Researcher: The target is a SnoaL-like domain-containing protein from Betaproteobacteria, possibly just one domain of it.

Its sequence is: MASSPDSTYARQIGTYLQALERGDVAAICALFAPDAQIHSPFLGWMAPAPFFEKVAAASGQSRITPIDICVSITGARRATGYFVYDWGLKDGSVVTFECVDVFEFDEAGLIERMKIVYDTHPVRDAVGDKYA

The starting design, a 93-residue minibinder, is: QVTVTATAGDKILTVTVTATDDDGDPVDVDAFLFSSGKILLIFFDDDGQPAFATLDANKATQTFTFTFEDEDDGDDETVTVTATVTIDDDDDQ

Structure prediction before any mutation:
């Protein structure tokens, strides 16, 4: 009996969320394919290492509360992680938001694309409205 | 059986997760402990279909029963997942 690809994706997402919570950039990046790309609302498309280095540089202590992991009904190599992110900033303040990360995986089970989806309204209140 | 450990101040939080089928055989389970006190459990049936549960680390023992139904006959499989939380004082003498 072989594990389904969806079980691999779920494990990768669990590992990602734990590593993100502890700010372990090396552990996070190990989950990504060499040519992977990450999209975020404020930074657009970036490679994983520079993206998570920017996150770590801005971060103090964070907490993640997992809500759900969802897999694709289409057969695509895609899954989502849904969680609450209590993002601790260097100044000690915390910005809290619900986040949905959409992960696309390569044939080896590494993350080749990740799109970060969240409501920017709470973040704008903490970091200002960059679209004003 | 999976054991995860985290340090919270001077306390060591140890969570032991076991998953067994109704024959008593072990079932694969992955456990992820978060600083919020939540434990994400990921486990799979015989067909590799994923299932999950979210438990709070503030309860000493939690048992979760998951039934995987066989659509072609009545040969259902029940998986019992037990999470046992132990809090130990890292500051023992």
């Amino acid at each position: 009996m072989a594990s389904s690809p969806d079980s691999t994706y779920a494990r990768q997402i669990g590992t990602y969320l734990q590593a993100l919570e502890r700010g372990d950039v090396a552990a996070i990046c190990a989950l990504f394919a060499p040519d992977a790309q990450i999209h975020s609302p404020f930074l657009g498309w970036m490679a994983p290492a520079p993206f998570f280095e920017k996150v770590a540089a801005a971060s103090g202590q964070s907490r993640i509360t997992p809500i759900d992991i969802c897999v694709s009904i289409t057969g695509a190599r895609r899954a989502t992680g849904y969680f609450v992110y209590d993002w601790g900033l260097k100044d000690g303040s915390v910005v809290t938001f619900e986040c949905v990360d959409v992960f696309e995986f390569d044939e080896a089970g590494l993350i080749e694309r990740m799109k970060i989806v969240y409501d920017t309204h709470p973040v704008r209140d903490a970091v200002g409205d960059k679209y004003a | 059986q999976v054991t995860v450990t985290a340090t919270a101040g001077d306390k060591i939080l140890t969570v032991t997760v076991t998953a067994t089928d109704d024959d008593g055989d072990p079932v694969d389970v992955d456990a992820f402990l978060f600083s919020s006190g939540k434990i994400l459990l990921i486990f799979f049936d015989d067909d590799g279909q994923p299932a999950f549960a979210t438990l709070d680390a503030n309860k000493a023992t939690q048992t979760f029963t998951f039934t995987f139904e066989d659509e072609d006959d009545g040969d259902d499989e029940t998986v019992t997942v037990t999470a046992t939380v132990t809090i130990d004082d890292d500051d023992d003498q």

Where is the site?

Modeller: It spans a helical stretch of the target, from D6 to E21, and a strand, from R63 to I69. The binder's strands 3, 4 and 5 lie across both, with binder D30 and F32 facing the helix, F34 reaching helix and strand, and K38 and L40 facing the strand. All the structures and binding effects here are inferred by computation, not observed in experiments.

Researcher: The first trial edits the binder from L to M at position 40 and F to R at position 52. What happens?

Modeller: It is predicted to bind worse, so the starting design remains the current lead. Binder L40 rests on target P66 and I69, and binder F52 on target D68. Arginine might seem a good partner for that aspartate, but the variant cannot be placed reliably, and neither edit can be blamed alone.

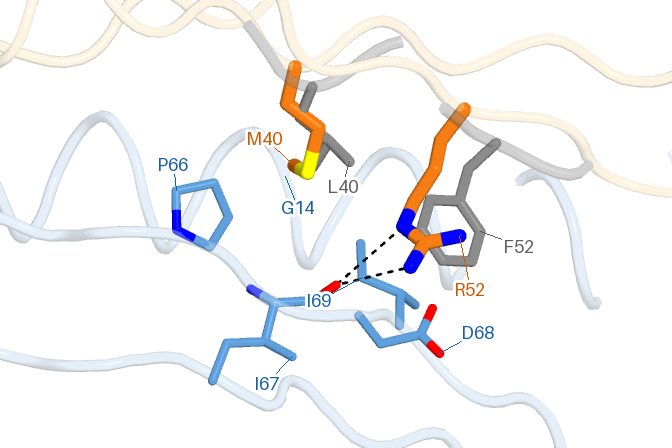
L to M at position 40 and F to R at position 52 near target P66, D68 and I69, with old side chains gray, new ones orange and target residues blue. Here and below, any dashes link polar atoms that lie close in one sampled model; the text counts only contacts that most of the models share.

Researcher: What about F to R at position 34 with F to V at position 52?

Modeller: That is a poorer predicted binder, and it is dropped. Binder F34 nestles among target L17, Q18, E21, I64 and P66. The variant's placement is uncertain, but a charged group plausibly suits this largely nonpolar hollow less well than a ring. The trial doesn't separate the two edits.

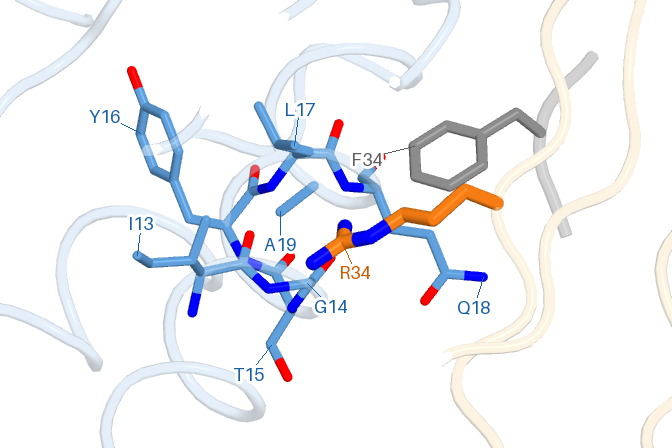
F to R at position 34, overlaid on the earlier pose near target G14, L17 and Q18.

Researcher: Next come A to V at position 8, T to V at position 20, P to V at position 50 and D to L at position 88.

Modeller: Together they are predicted to be helpful, and this becomes the current lead. Binder P50 only grazes target D6, and none of the new residues holds a steady target contact, so contacts don't explain the gain. All four lie in strands, which valine suits and proline and aspartate generally don't, so a steadier sheet is one possibility.

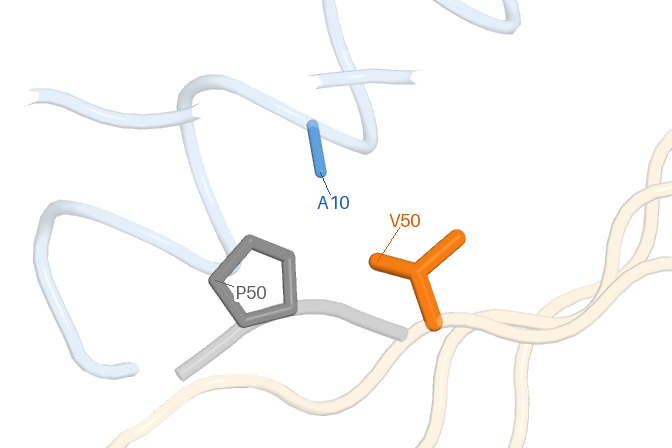
P to V at position 50 near target A10, with the old binder overlaid on the new pose.

Researcher: And I to E at position 42?

Modeller: It is predicted to bind far worse, so isoleucine stays. Binder I42, on strand 4, sits against target A10, while the variant finds no dependable pose. Burying a carboxylate against alanine's methyl group probably strips it of water with little in return.

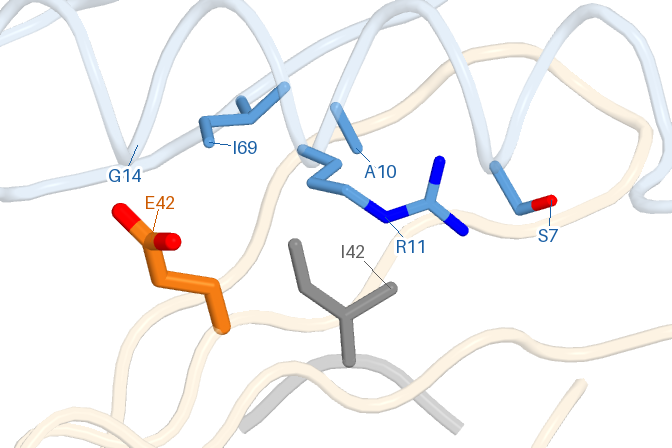
I to E at position 42, overlaid on the earlier pose near target A10, R11 and I69.

Researcher: How does F to T at position 44 fare, paired with E to K at position 69?

Modeller: The result is a better predicted binder, and both edits carry forward. Binder F44 lies against target S7 and R11; the smaller threonine keeps the S7 contact and may suit this polar end of the helix better. Binder position 69 has no lasting target contact before or after, though its charge reversal could still contribute.

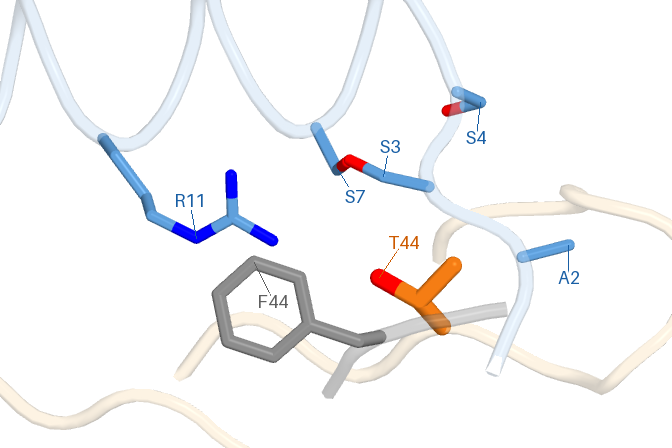
F to T at position 44 beside target A2, S7 and R11.

Researcher: What does F to V at position 52 do alone?

Modeller: It makes the design more likely to bind, by the model, and joins the current lead. In this background binder F52 touches target A10, I69 and V71, whereas valine touches only I69. A compact, strand-friendly side chain may let the sheet settle better. This also casts suspicion on binder R34 in the earlier pairing, although the background has changed.

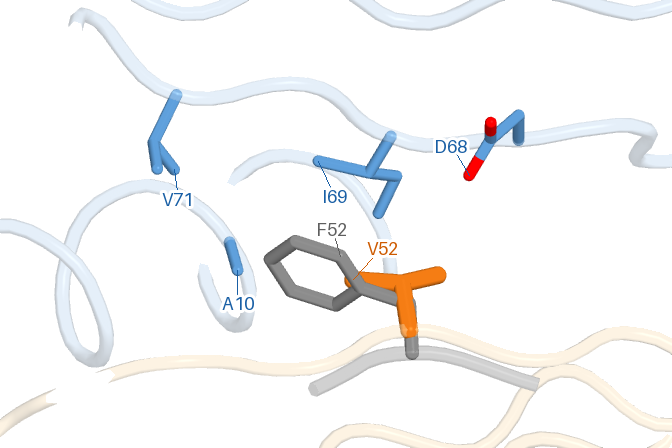
F to V at position 52 beside target A10, D68, I69 and V71.

Researcher: What about Q to N at position 93?

Modeller: That is predicted to be very harmful and is discarded. Binder Q93 ends the chain and makes no stable contact with the target, yet the variant has no trustworthy placement. The contacts offer no explanation.

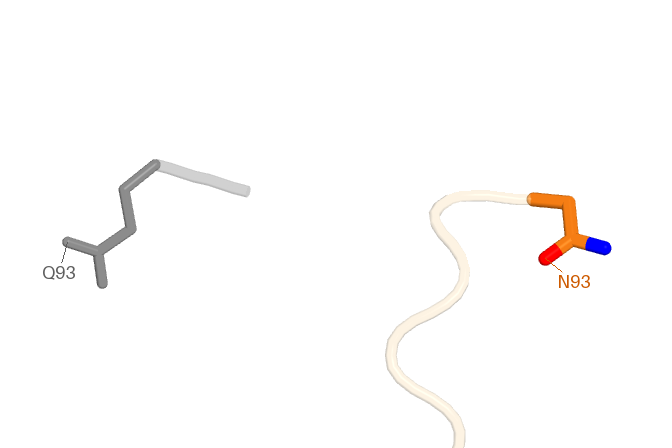
Q to N at position 93, overlaid on the earlier pose with no target residue nearby.

Researcher: And D to G at position 45 with D to T at position 73?

Modeller: The pair is predicted to bind worse, so both aspartates stay. Binder D45 brushes target A2 and glycine doesn't, while binder position 73 stays out of contact. Binder S36 loses its hydrogen bond to the target I64 backbone and shifts from target T65 to R63. Binder T44 leaves target A2, though binder F32 gains target T15. Glycine may loosen strand 4, but its effect isn't isolated.

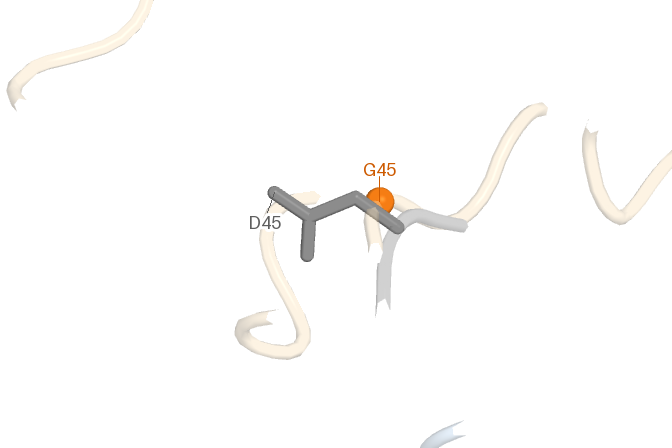
D to G at position 45, with no target residue close enough to draw.

Researcher: What follows from K to E at position 38?

Modeller: A far poorer predicted binder, so lysine is retained. Binder K38 lies along target T65 and P66, and the variant has no reliable pose. Lysine's long hydrocarbon stem may provide packing that the shorter, negatively charged glutamate cannot.

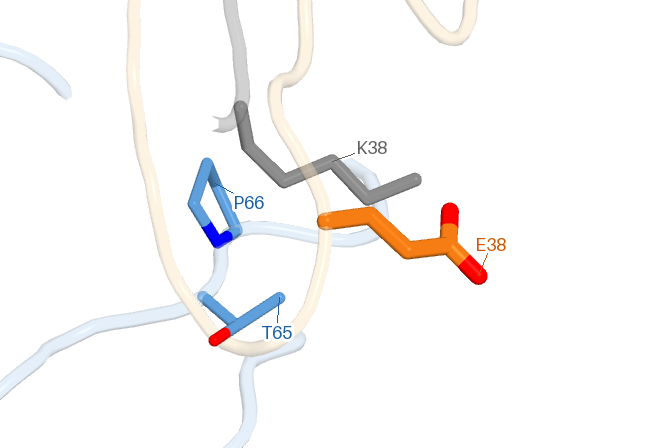
K to E at position 38, overlaid on the earlier pose beside target T65 and P66.

Researcher: How about D to T at position 28?

Modeller: It is predicted to be harmless but no real help, and the current lead stands. Either residue just skims target M1 and A2, which may be why the choice matters little. Elsewhere, binder F32 gains target T15 and binder S36 gains target R63, while binder I42 loses target R11.

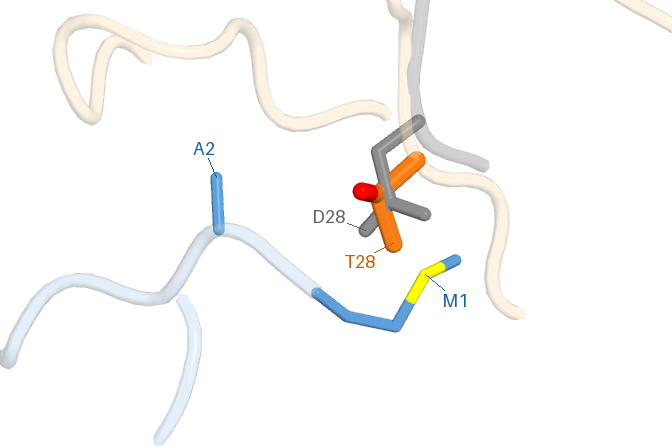
D to T at position 28 beside target M1 and A2.

Researcher: And E to I at position 77?

Modeller: Predicted binding is about the same, and the edit isn't kept. This binder loop position has no regular target contact with either side chain. Binder S36 slips off target T65 at no evident cost.

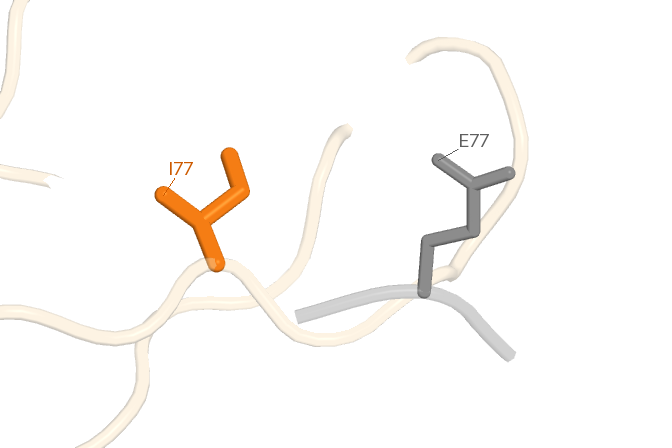
E to I at position 77, with the old binder overlaid on the new pose and no target residue nearby.

Researcher: What does T to V at position 63 do?

Modeller: The design becomes far less likely to bind, by the model, so threonine stays. Binder T63, on strand 6, doesn't steadily touch the target, and the variant cannot be placed with confidence. The hydroxyl might matter within the binder, but the interface gives no reason.

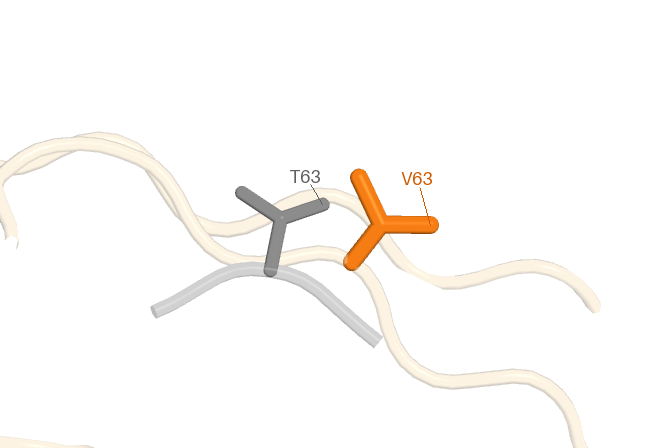
T to V at position 63, overlaid on the earlier pose with no target residue in range.

Researcher: Take F to I at position 34 with I to M at position 42.

Modeller: That combination is predicted to bind far worse and is rejected. Binder F34 fills the hollow between target L17, I64 and P66, and binder I42 meets target A10 and R11. The variant has no dependable pose. Both replacements are hydrophobic, which suggests that shape also matters at one or both positions.

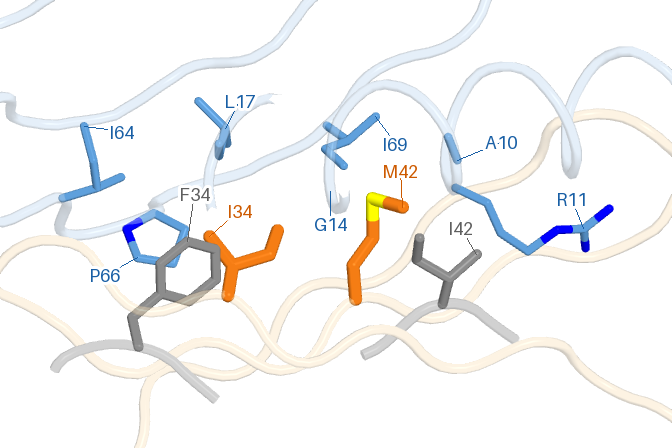
F to I at position 34 and I to M at position 42, overlaid on the earlier pose near target A10, R11, L17, I64 and P66.

Researcher: What about G to T at position 9?

Modeller: It is a much poorer predicted binder, so glycine remains. Neither residue engages the target, and binder T44 losing target A2 hardly explains so large a drop. This binder loop may need a backbone bend that glycine adopts more easily.

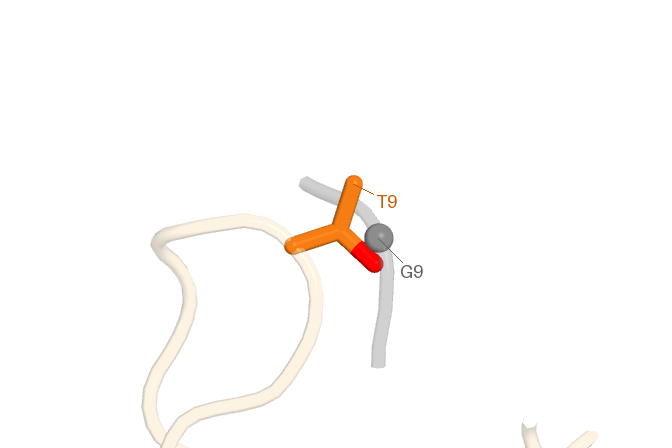
G to T at position 9, with no target residue close by.

Researcher: And F to M at position 32?

Modeller: That is predicted to be neutral, leaving the current lead in place. Methionine covers target R11, G14 and Q18 as the ring does, so either seems able to fill the space over the helix's glycine. Binder D28 gains a salt bridge to target R11, while binder L40 loses target P66.

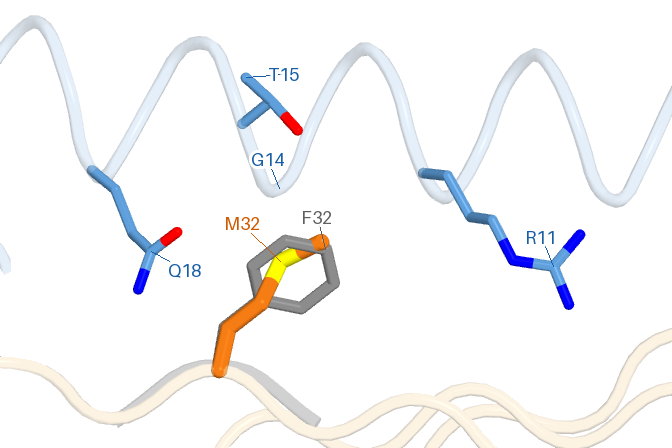
F to M at position 32 beside target R11, G14, T15 and Q18.

Researcher: How does D to V at position 45 do alongside T to W at position 54?

Modeller: The pair is predicted to be very harmful, and neither is kept. Binder T54 touches target P66 and I67 and hydrogen-bonds to the I67 backbone. Tryptophan reaches target D68 too but loses that bond, and binder V45 lacks aspartate's light touch on target A2. Binder S36 lets go of target I64 and T65, and binder L40 of target P66, though binder F32 gains target T15. The bulky ring may pry the sheet away, but position 45 could share the blame.

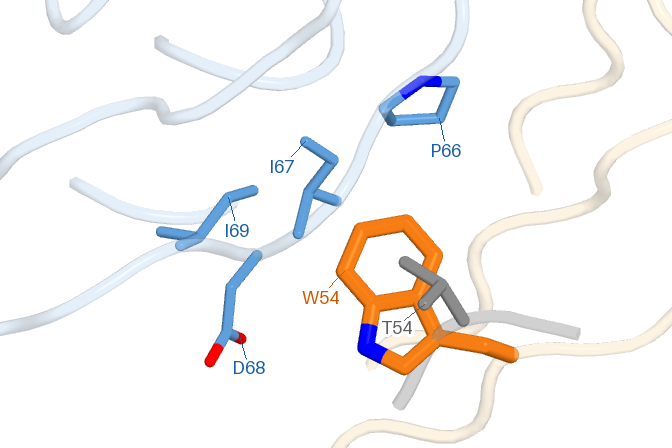
T to W at position 54 beside target P66, I67, D68 and I69.

Researcher: What about D to Q at position 30 with F to L at position 34?

Modeller: It is predicted to bind far worse and is set aside. Binder D30 forms a salt bridge with target R11, which glutamine trades for hydrogen bonds to target R11 and T15. Binder L34 keeps only target P66 of the ring's contacts, and binder L40 loses that proline. The missing charge pair, the underfilled hollow or both could be responsible.

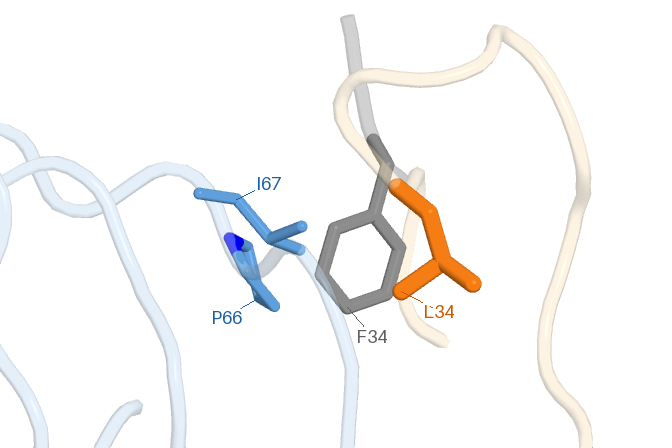
F to L at position 34 near target P66 and I67, with the old binder overlaid on the new pose.

Researcher: Which design comes out best overall?

Modeller: The one from the sixth trial, a far better predicted binder than the start, with a confidently modelled interface. It carries V8, V20, T44, V50, V52, K69 and L88.

Its sequence is: QVTVTATVGDKILTVTVTAVDDDGDPVDVDAFLFSSGKILLIFTDDDGQVAVATLDANKATQTFTFTFKDEDDGDDETVTVTATVTILDDDDQ

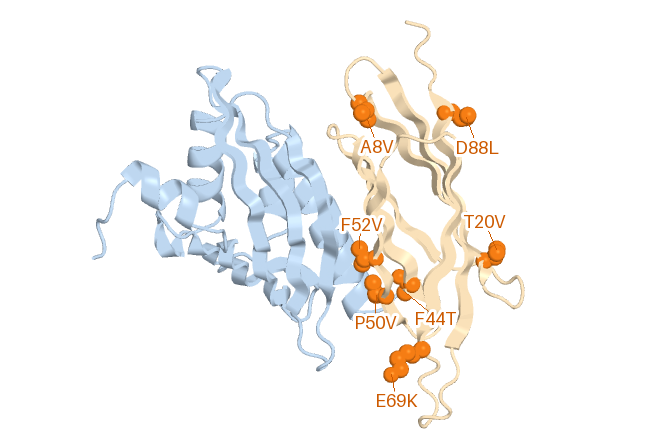
The whole final complex, with the target pale blue, the binder pale orange and side chains that differ from the start as orange spheres.

Researcher: So what does this target want from a binder?

Modeller: The predictions favor a sheet with a nonpolar centre and polar contacts around it. They favor phenylalanine at binder position 34, bridging the target's helix and strand. Every replacement fares worse, though always alongside another edit. Binder position 32 accepts phenylalanine or methionine over target G14. Aliphatic binder residues L40, I42 and V52 cover target P66, A10 and I69, and at position 52 valine beats the larger ring.

Around that centre, the favored design pairs binder D30 with target R11, lays binder K38 along target T65 and P66, and sets the small binder T44 by target S7. Binder S35, S36 and T54 hydrogen-bond to target E21 and the I64 and I67 backbones, respectively.

The predictions argue against glutamate at binder positions 38 and 42 and, less directly, against bulk at 54 or losing the charge at 30. They also favor keeping binder G9, T63 and Q93, where modest edits carry large predicted costs that the interface doesn't explain.